# Nanobody mutations against Cladophialophora SUMO protein smt3

The target was the SUMO protein smt3 from Cladophialophora.

Target sequence: MDDTPAHPDGEGAQQGDVTSRRISIVVKDGHNEVHFKVKGTTKLAKVMDRFCESQGKNPATVRFGIDGERIRPDQTPDDLDMEDGDIIEMTEEQIGGCEQ

Starting nanobody, numbered sequentially along the chain: EVQLVESGGGVVQPGGSLRLSCAASGSIFIGSIMAWYRQAPGKQRELVALIINVYWTYSADSVKGRFTISRVNAKDTVYLQMNSLRPEDTALYYCYMFNDTYINDYEYWGQGTLVTVSS

Predicted structure:
């Protein structure tokens, strides 16, 4: 049963069926926090999207970081060695923060 | 089977524009994360832009303001509008699709479409 159907040639090999670890992570925006249960292989873009949706935030106006370093949406908890209870901080994007 | 077919690459002068398309065949496009990566000769592949739904997008700082990713779910297609092209944008551009279930992750890469920016 672990055999998958044939898939096309190319670079994008299918991930196996090895279950990734699951962790609970916290996203904060200074006043609110939301807890997410995710796989270590979950793209953090999904967490960012769900948080913005739940808080009514426009994703283009915010950024996400861990310990002051901006994270990319294609990164995963495994890429960042995240553990249960780790915190992602959402802050306002400084797009037009310069003078004029 | 899932296949990603890129098109729209070519040769263009600096300051020009191109629109890349990536059509996904198969049944899992909706709900997937779509992205464009690029790789120039001798460099590592880098994320250019990413889209989850029609509203959530990301662009790398090097292309922000010049490149826009979009998707049309009814066509199972993601686009990259590239404006104000520069020689350093020359690269093989790859379409990428990621989808996951509770148990499995699925990722797919296209074979790439070449963009050359030169006078």
């Amino acid at each position: 049963m672990d055999d998958t159907p044939a898939h096309p040639d190319g670079e994008g090999a299918q991930q196996g069926d090895v279950t990734s670890r699951r962790i609970s992570i916290v996203v904060k925006d200074g006043h609110n926090e939301v807890h997410f249960k995710v796989k270590g292989t979950t793209k953090l873009a999904k967490v960012m999207d769900r948080f913005c949706e739940s808080q009514g935030k426009n994703p283009a106006t915010v950024r996400f970081g861990i310990d002051g370093e901006r994270i990319r949406p294609d990164q995963t908890p495994d890429d960042l060695d995240m553990e249960d209870g780790d915190i992602i901080e959402m802050t306002e994007e400084q797009i037009g923060g310069c003078e004029q | 089977e899932v296949q990603l077919v890129e098109s729209g690459g070519g040769v263009v002068q600096p300051g020009g524009s191109l629109r890349l398309s990536c059509a996904a065949s198969g049944s899992i496009f909706i709900g997937s994360i779509m992205a464009w990566y690029r790789q120039a000769p001798g460099k590592q592949r880098e994320l250019v832009a990413l889209i989850i739904n029609v509203y959530w997008t990301y662009s790398a700082d090097s292309v922000k303001g010049r490149f826009t990713i979009s998707r049309v779910n009814a066509k199972d297609t993601v686009y990259l509008q590239m404006n104000s092209l520069r020689p350093e944008d020359t690269a093989l551009y790859y379409c990428y699709m990621f989808n996951d279930t509770y148990i499995n992750d699925y990722e797919y890469w296209g074979q790439g479409t070449l963009v050359t920016v030169s006078s």

All structures and binding effects were predicted by a computer model and judged by its score, not measured.

## Step 1. I52P + Y58D

In the binder's CDR2, I52 packed against target helix residues A45 and D49, and Y58 against target P73. The variant was inferior by the score to the starting design, which remained the reference, meaning the best design so far. No reliable pose emerged. Proline may have strained the backbone, while aspartate offered little nonpolar surface for P73.

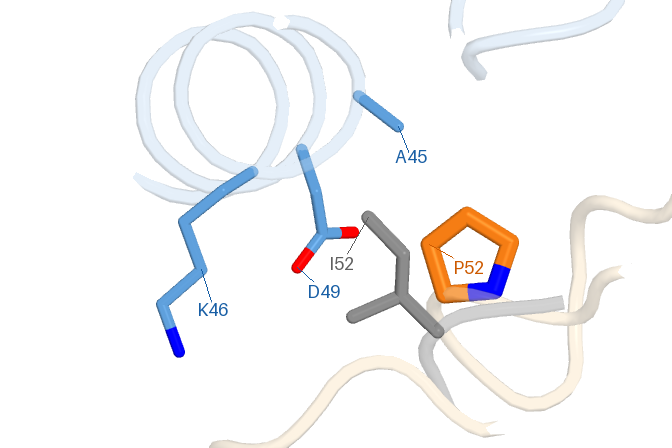
I52P near target A45, K46 and D49, with the old side chain gray, the new one orange and target residues blue. In every panel, a dashed line is a polar contact in that particular model; the text counts only contacts that most of the models share.

## Step 2. G31D + Y102E + E107D

G31 in CDR1 grazed target K46. In CDR3, Y102 packed on target R22 and made a backbone hydrogen bond with it, while E107 brushed target G12 through Q15. The score placed this variant below the reference. Its binding mode was uncertain, so the loss could not be traced to any one of the three acidic replacements.

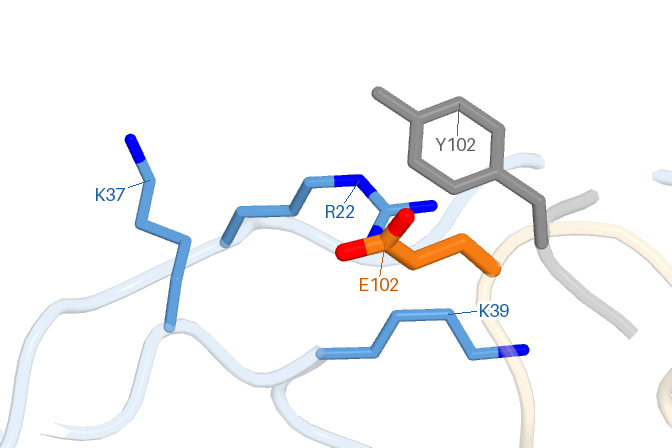
Y102E laid onto the reference pose, near target R22, K37 and K39.

## Step 3. I33R + T101S + N104D

I33 in CDR1 lay against target K43 and K46, and the CDR3 residues T101 and N104 each made a backbone hydrogen bond with target K39. The combination scored as inferior, and the model could not place it with confidence. Arginine may have been repelled by the two lysines, whose aliphatic stems had suited isoleucine.

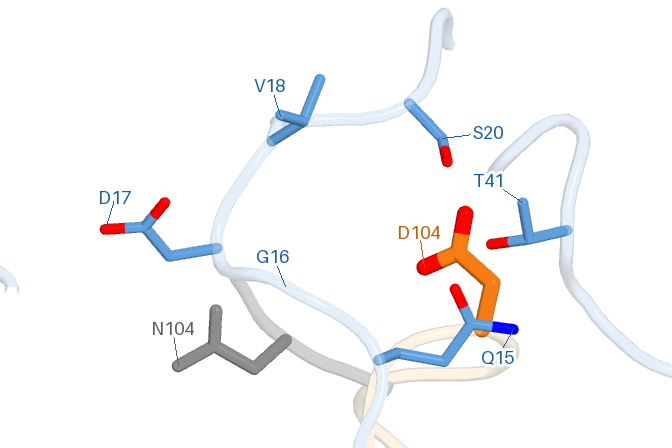
N104D laid onto the reference pose, near target Q15, D17, S20 and T41.

## Step 4. N53M + Y96L + E107K

N53 in CDR2 hydrogen-bonded to target D49. In CDR3, Y96 both packed on and hydrogen-bonded to target K43, while E107 was peripheral. By the score, the result was far inferior. No dependable pose was found. Methionine and leucine could not reproduce the side-chain hydrogen bonds, and the added lysine may have been unwelcome near target K43.

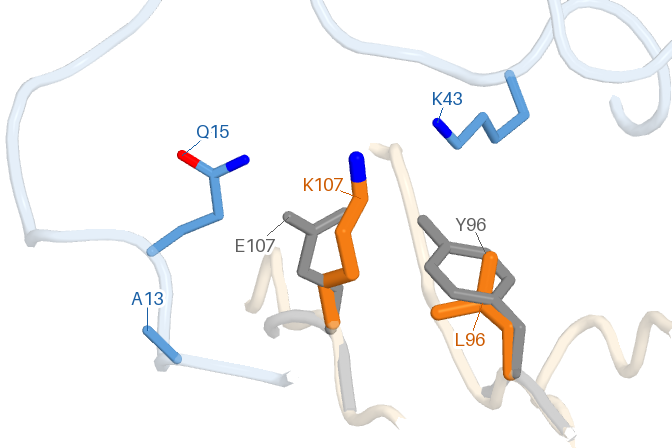
E107K and Y96L laid onto the reference pose, near target A13, Q15 and K43.

## Step 5. W56F + F98Y + T101N

W56 in CDR2 covered target M48, D49, P59 and P73. In CDR3, F98 packed on target K43, and T101 had its backbone bond with target K39. This variant was far superior by the score and became the reference, carrying all three mutations forward.

In a shifted pose, F56 kept all of tryptophan's partners and added target A45. Y98 still packed on K43 and gained a hydrogen bond to the backbone of target T41, whereas N101 had no persistent contact. A better-fitting ring and a new hydroxyl anchor were plausible reasons, although neither was tested alone.

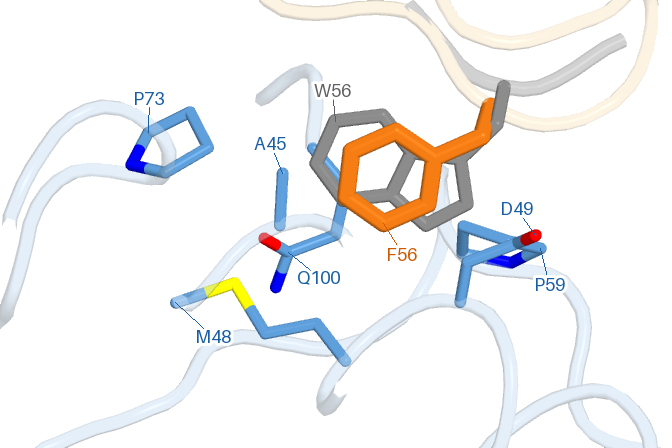
W56F with the old binder laid onto the new pose, near target A45, M48, D49, P59 and P73.

## Step 6. Y98L + I103D + D105L

All three sites lay in CDR3. Y98 engaged target T41 and K43, I103 grazed target K39, and D105 formed a salt bridge with K39 and a hydrogen bond with T41. The variant proved far inferior to the reference and lacked a reliable pose. The two leucines removed the polar groups that had held T41 and K39, which probably loosened the loop's grip.

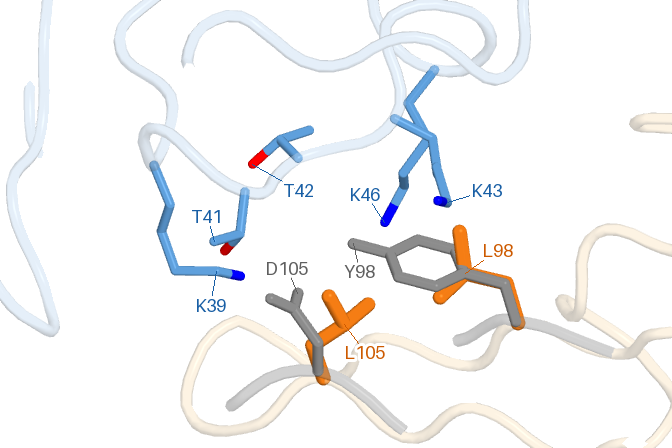
D105L and Y98L laid onto the reference pose, near target K39, T41 and K43.

## Step 7. Y55G + Y58R + Y98F

Three binder tyrosines were replaced: Y55 at the edge of target P59, Y58 on target P73, and Y98 against target T41 and K43. The score marked the variant as far inferior. Its placement was unresolved, but phenylalanine lacked the hydroxyl for the T41 bond, and arginine put a positive charge near target R72. Either could have contributed.

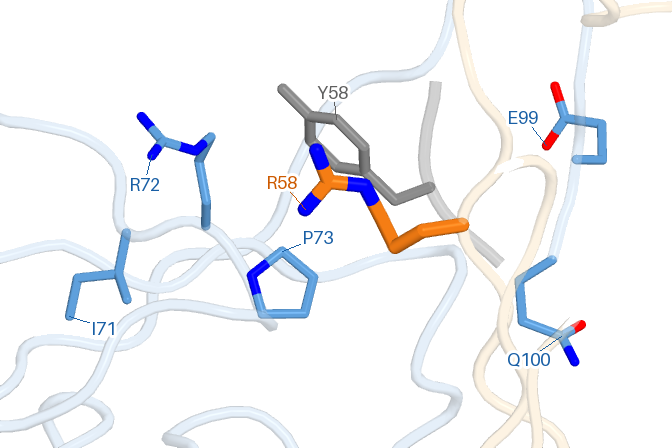
Y58R near target I71, R72 and P73.

## Step 8. F56L + I103F

F56 spanned target A45, M48, D49, P59 and P73, while I103 only skimmed target K39. This pair was far inferior by the score.

L56 retained only D49 and P59, and F103 packed on target D17. Elsewhere, binder Y98 gained packing and N99 a hydrogen bond with target K46, and binder Y102 packed on target R22. These additions apparently did not compensate for leucine's poorer coverage of the largely nonpolar patch.

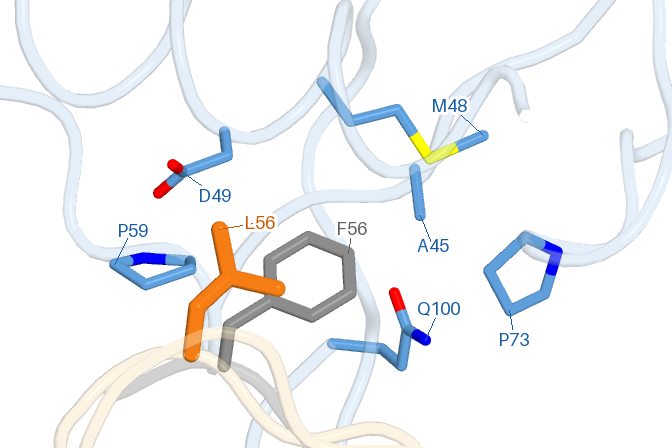
F56L near target A45, M48, D49, P59 and P73.

## Step 9. I103R + N104I + Y106E

In the reference's CDR3, I103 and N104 made only glancing contact with target K39, and Y106 had no consistent partner. The variant was comparable by the score, and the reference was kept. None of the new residues held a lasting contact, which suggested that these positions tolerated large chemical changes because they contributed little to the interface.

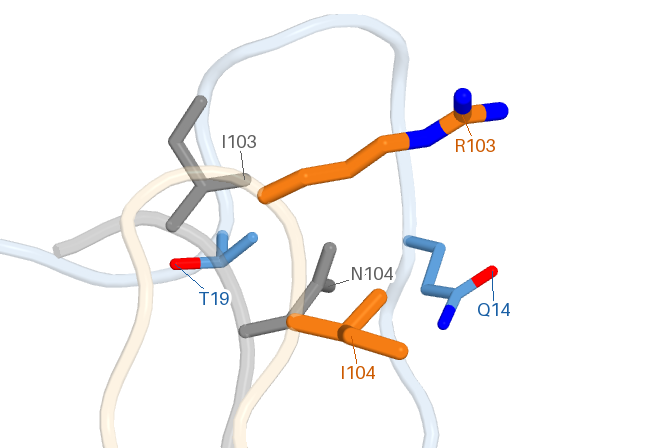
N104I and I103R with the old binder laid onto the new pose, near target Q14 and T19.

## Step 10. L50I + I52Y + E107D

In CDR2, L50 packed on target A45, P73 and D74, and I52 on target A45 and D49. E107 now formed a salt bridge with target K43. A far inferior score followed, with no trustworthy pose. Altered branching at 50 and a bulky ring at 52 may have disturbed the fit near the helix, and the shorter aspartate may not have reached K43.

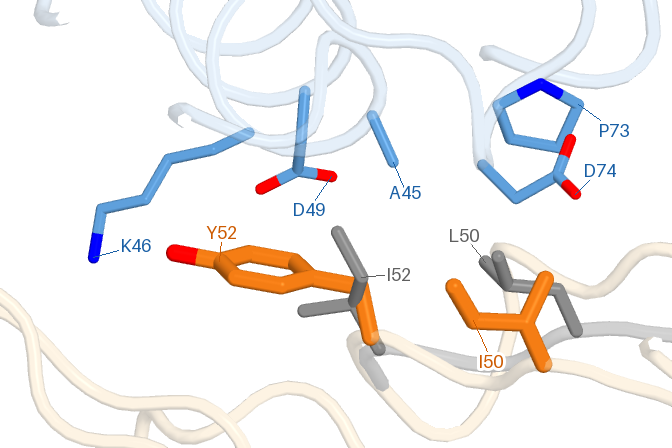
I52Y and L50I near target A45, K46, D49, P73 and D74.

## Step 11. F56L + S59Y

F56 filled the patch between target A45, M48, D49, P59 and P73, whereas its CDR2 neighbor S59 had no stable contact. The variant ranked as far inferior. The model did not settle on a pose. F56L was shared with step 8, making loss of the ring the likelier cause, though an effect of S59Y could not be excluded.

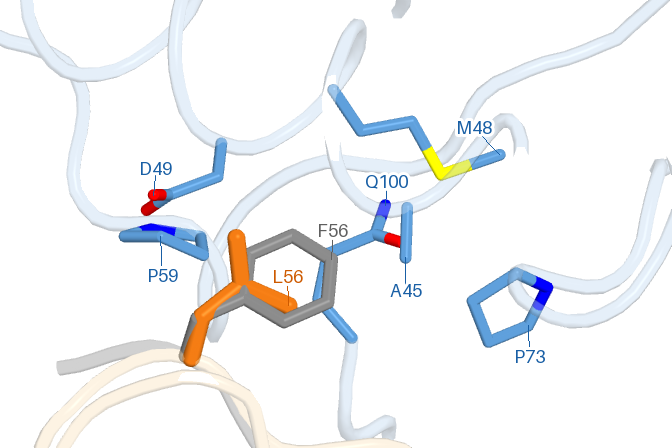
F56L laid onto the reference pose, near target A45, M48, D49, P59 and P73.

## Step 12. I52P + F56Y + Y58F

I52, F56 and Y58 together covered the target surface from A45 and D49 across to P59 and P73. Changing all three was far inferior by the score and left the pose uncertain. Proline at 52 had also accompanied the decline in step 1, so the effects of adding a hydroxyl at 56 and removing one at 58 could not be separated from it.

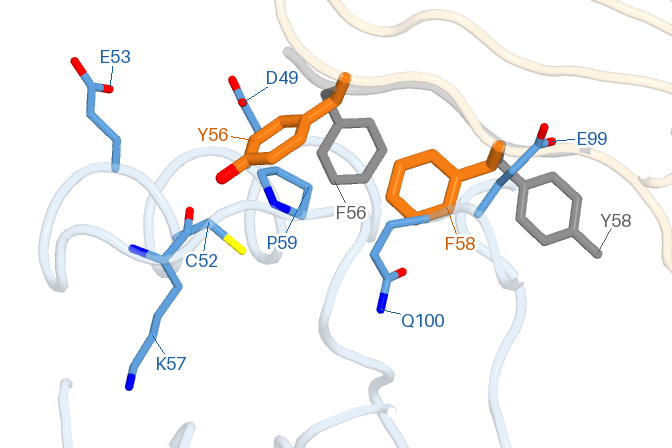
F56Y and Y58F laid onto the reference pose, near target D49, C52, E53 and P59.

## Step 13. I33T + I52Y + S59Y

I33 rested on target K43 and K46, I52 rested on target A45 and D49, and S59 had no regular partner. Relative to the reference, the variant scored as far inferior.

The pose moved, and T33 merely grazed K43. Y52 kept A45 and D49 and added K46, while Y59 remained unengaged. Binder D100 lost its salt bridge with target K39. The larger ring at 52 may have displaced the binder as the smaller threonine gave up its packing.

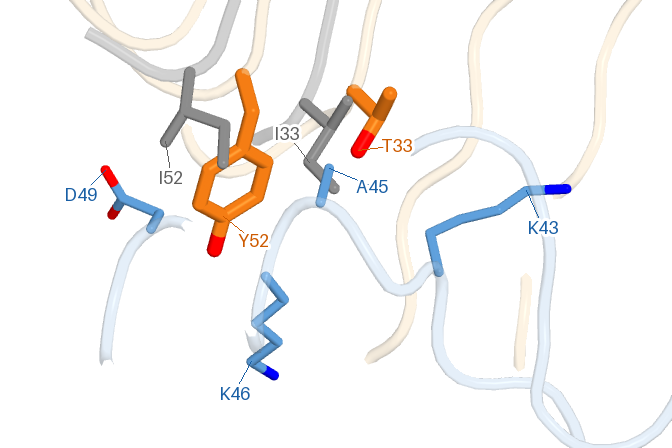
I52Y and I33T near target K43, A45, K46 and D49.

## Step 14. I52V + D100E

I52 packed on target A45 and D49, and D100 in CDR3 formed salt bridges with target K39 and K46. The score was essentially unchanged, so neither mutation was adopted.

Despite a shift in pose, V52 kept both partners. E100 preserved both salt bridges, packed on K46 and added a hydrogen bond to target T42. Aliphatic character at 52 and negative charge at 100 seemed to matter more than exact length.

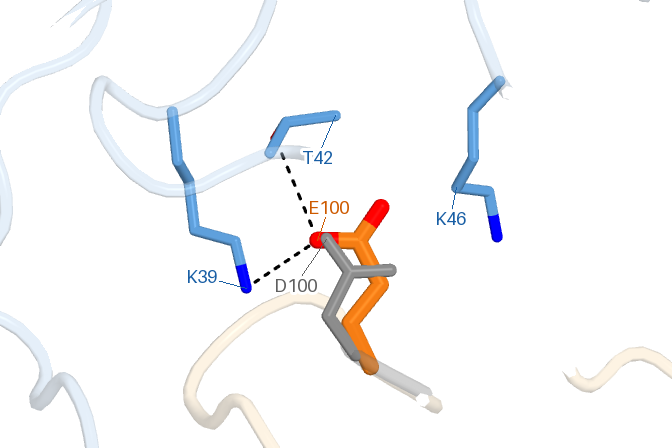
D100E with the old binder laid onto the new pose, near target K39, T42 and K46.

## Step 15. F56N + I103Q

F56 lay across target A45, M48, D49, P59 and P73, and I103 sat at the fringe of target K39. The outcome was far inferior by the score.

The binder shifted, with N56 hydrogen-bonding to D49 and packing only on P59. Q103 lightly touched target D17, V18, R22 and K39. A hydrogen bond was probably a poor exchange for the ring's broad nonpolar contact.

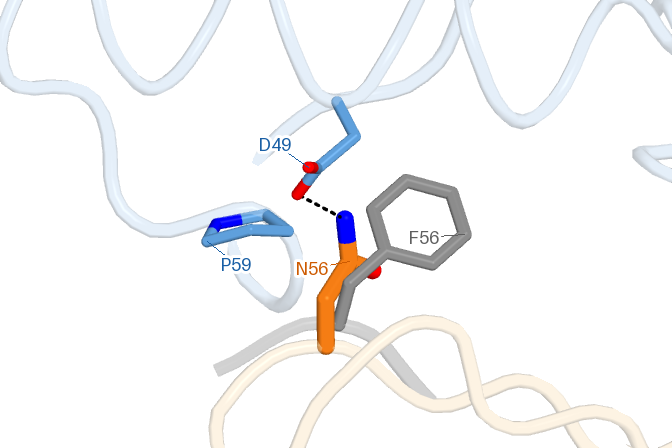
F56N with the old binder laid onto the new pose, near target D49 and P59.

## Step 16. F56W + Y96F + Y102E

F56 occupied its patch around target M48 and P59, and Y96 packed on and hydrogen-bonded to target K43. In this model of the reference, Y102 hydrogen-bonded to target R50. The score rated the variant far inferior.

In an altered pose, W56 touched M48, P59 and P73 but lost A45 and D49. F96 kept its packing without the hydrogen bond, and E102 made a backbone bond with target R22. Binder Y98 gained a bond to the K43 backbone, and binder D105 packed on target T41. Poorer fit at 56 and the missing hydroxyl at 96 may have outweighed these gains.

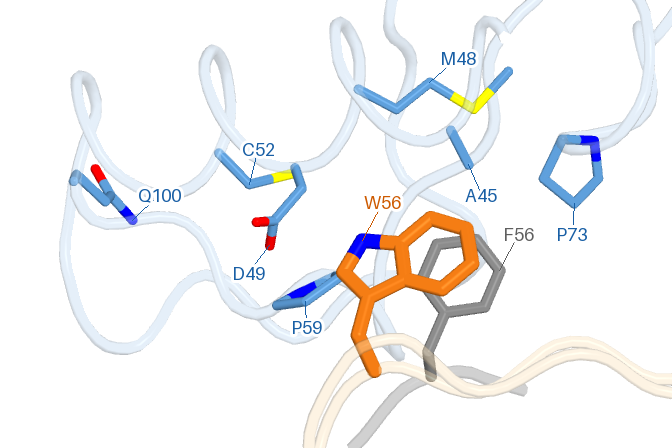
F56W near target A45, M48, D49, P59 and P73.

## Step 17. I52L + Y55S

In CDR2, I52 contacted target A45 and D49, while Y55 only brushed target P59. The pair was superior by the score, and both mutations entered the new reference. L52 packed on D49 alone, and S55 remained marginal to P59. The contacts did not explain the gain.

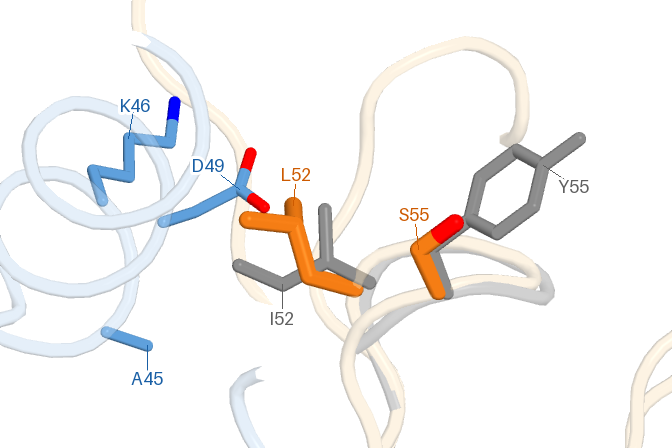
I52L and Y55S with the old binder laid onto the new pose, near target A45, K46 and D49.

## Step 18. F29L + T57I + Y102E

F29 in CDR1 and T57 in CDR2 had no lasting target contacts, and Y102 made a backbone hydrogen bond with target R22. The score showed this variant to be superior, so it became the reference with all three mutations.

The pose shifted, L29 and I57 stayed unengaged, and E102 only grazed target R22 and K39. No new contact accounted for the improvement. Glutamate might suit this basic surface, but Y102E had also appeared in the inferior variants of steps 2 and 16 and could not be credited alone.

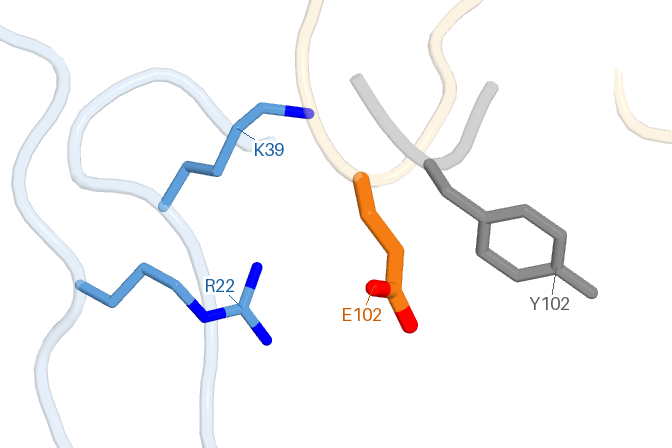
Y102E with the old binder laid onto the new pose, near target R22 and K39.

## Step 19. I33F + F56I + D105L

I33 packed on target K43 and K46, F56 covered its usual patch, and D105 bonded to target K39 and T41. By the score, the variant was far inferior, and the reference stood.

The binder moved: F33 packed on target A45, I56 only grazed target P59 and A60, and L105 had no steady partner. Binder L47, I57 and Y58 gained packing on target R72, P59 and R70, respectively. However, binder G31, L50 and N53 lost their respective contacts with target K46, D74 and D49. Changing three anchors together probably unseated the interface.

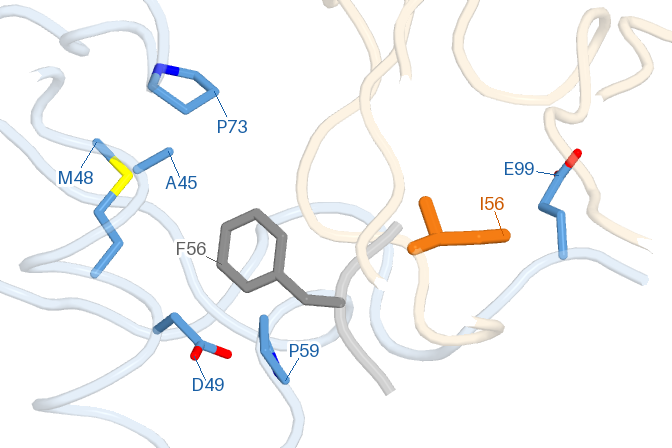
F56I near target A45, M48, D49, P59 and P73.

## Final design and target preferences

The best design came from step 18 and carried F29L + I52L + Y55S + W56F + T57I + F98Y + T101N + Y102E. It was far superior to the start by the score, with a confidently predicted interface.

Final sequence: EVQLVESGGGVVQPGGSLRLSCAASGSILIGSIMAWYRQAPGKQRELVALILNVSFIYSADSVKGRFTISRVNAKDTVYLQMNSLRPEDTALYYCYMYNDNEINDYEYWGQGTLVTVSS

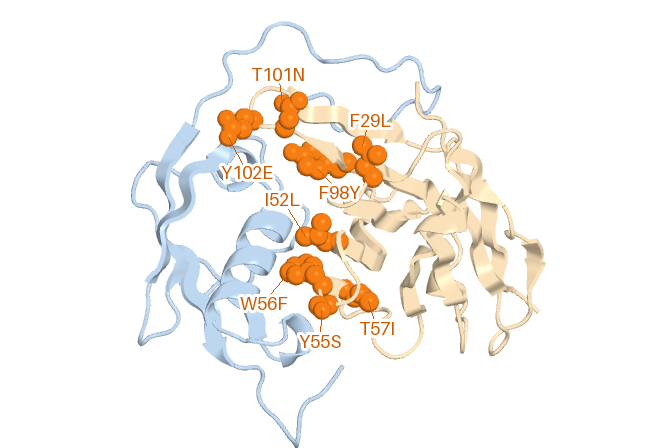
The final complex, with the target pale blue, the binder pale orange and side chains that differ from the start as orange spheres.

Because mutations always came in groups, the preferences at single positions were inferred. On the patch formed by target A45, M48, D49, P59 and P73, the predictions favored phenylalanine at binder position 56, flanked by an aliphatic residue at 52, a hydrogen-bonding N53, and L50 and Y58 on P73. Framework Y37 and L47 engaged target D74.

Around target K39, K43 and K46, the predictions favored acidic side chains at binder positions 100 and 105, isoleucine at 33, and tyrosines at 96 and 98, which combined packing on K43 with hydrogen bonds to K43 and the target T41 backbone. Binder positions 103, 104 and 106 appeared more tolerant.

The predictions argued against replacing F56, placing proline or tyrosine at 52, substituting I33 or Y58, removing the hydroxyls at 96 and 98, or losing the charge at 105. Additional peripheral contacts did not rescue variants that gave up these anchors.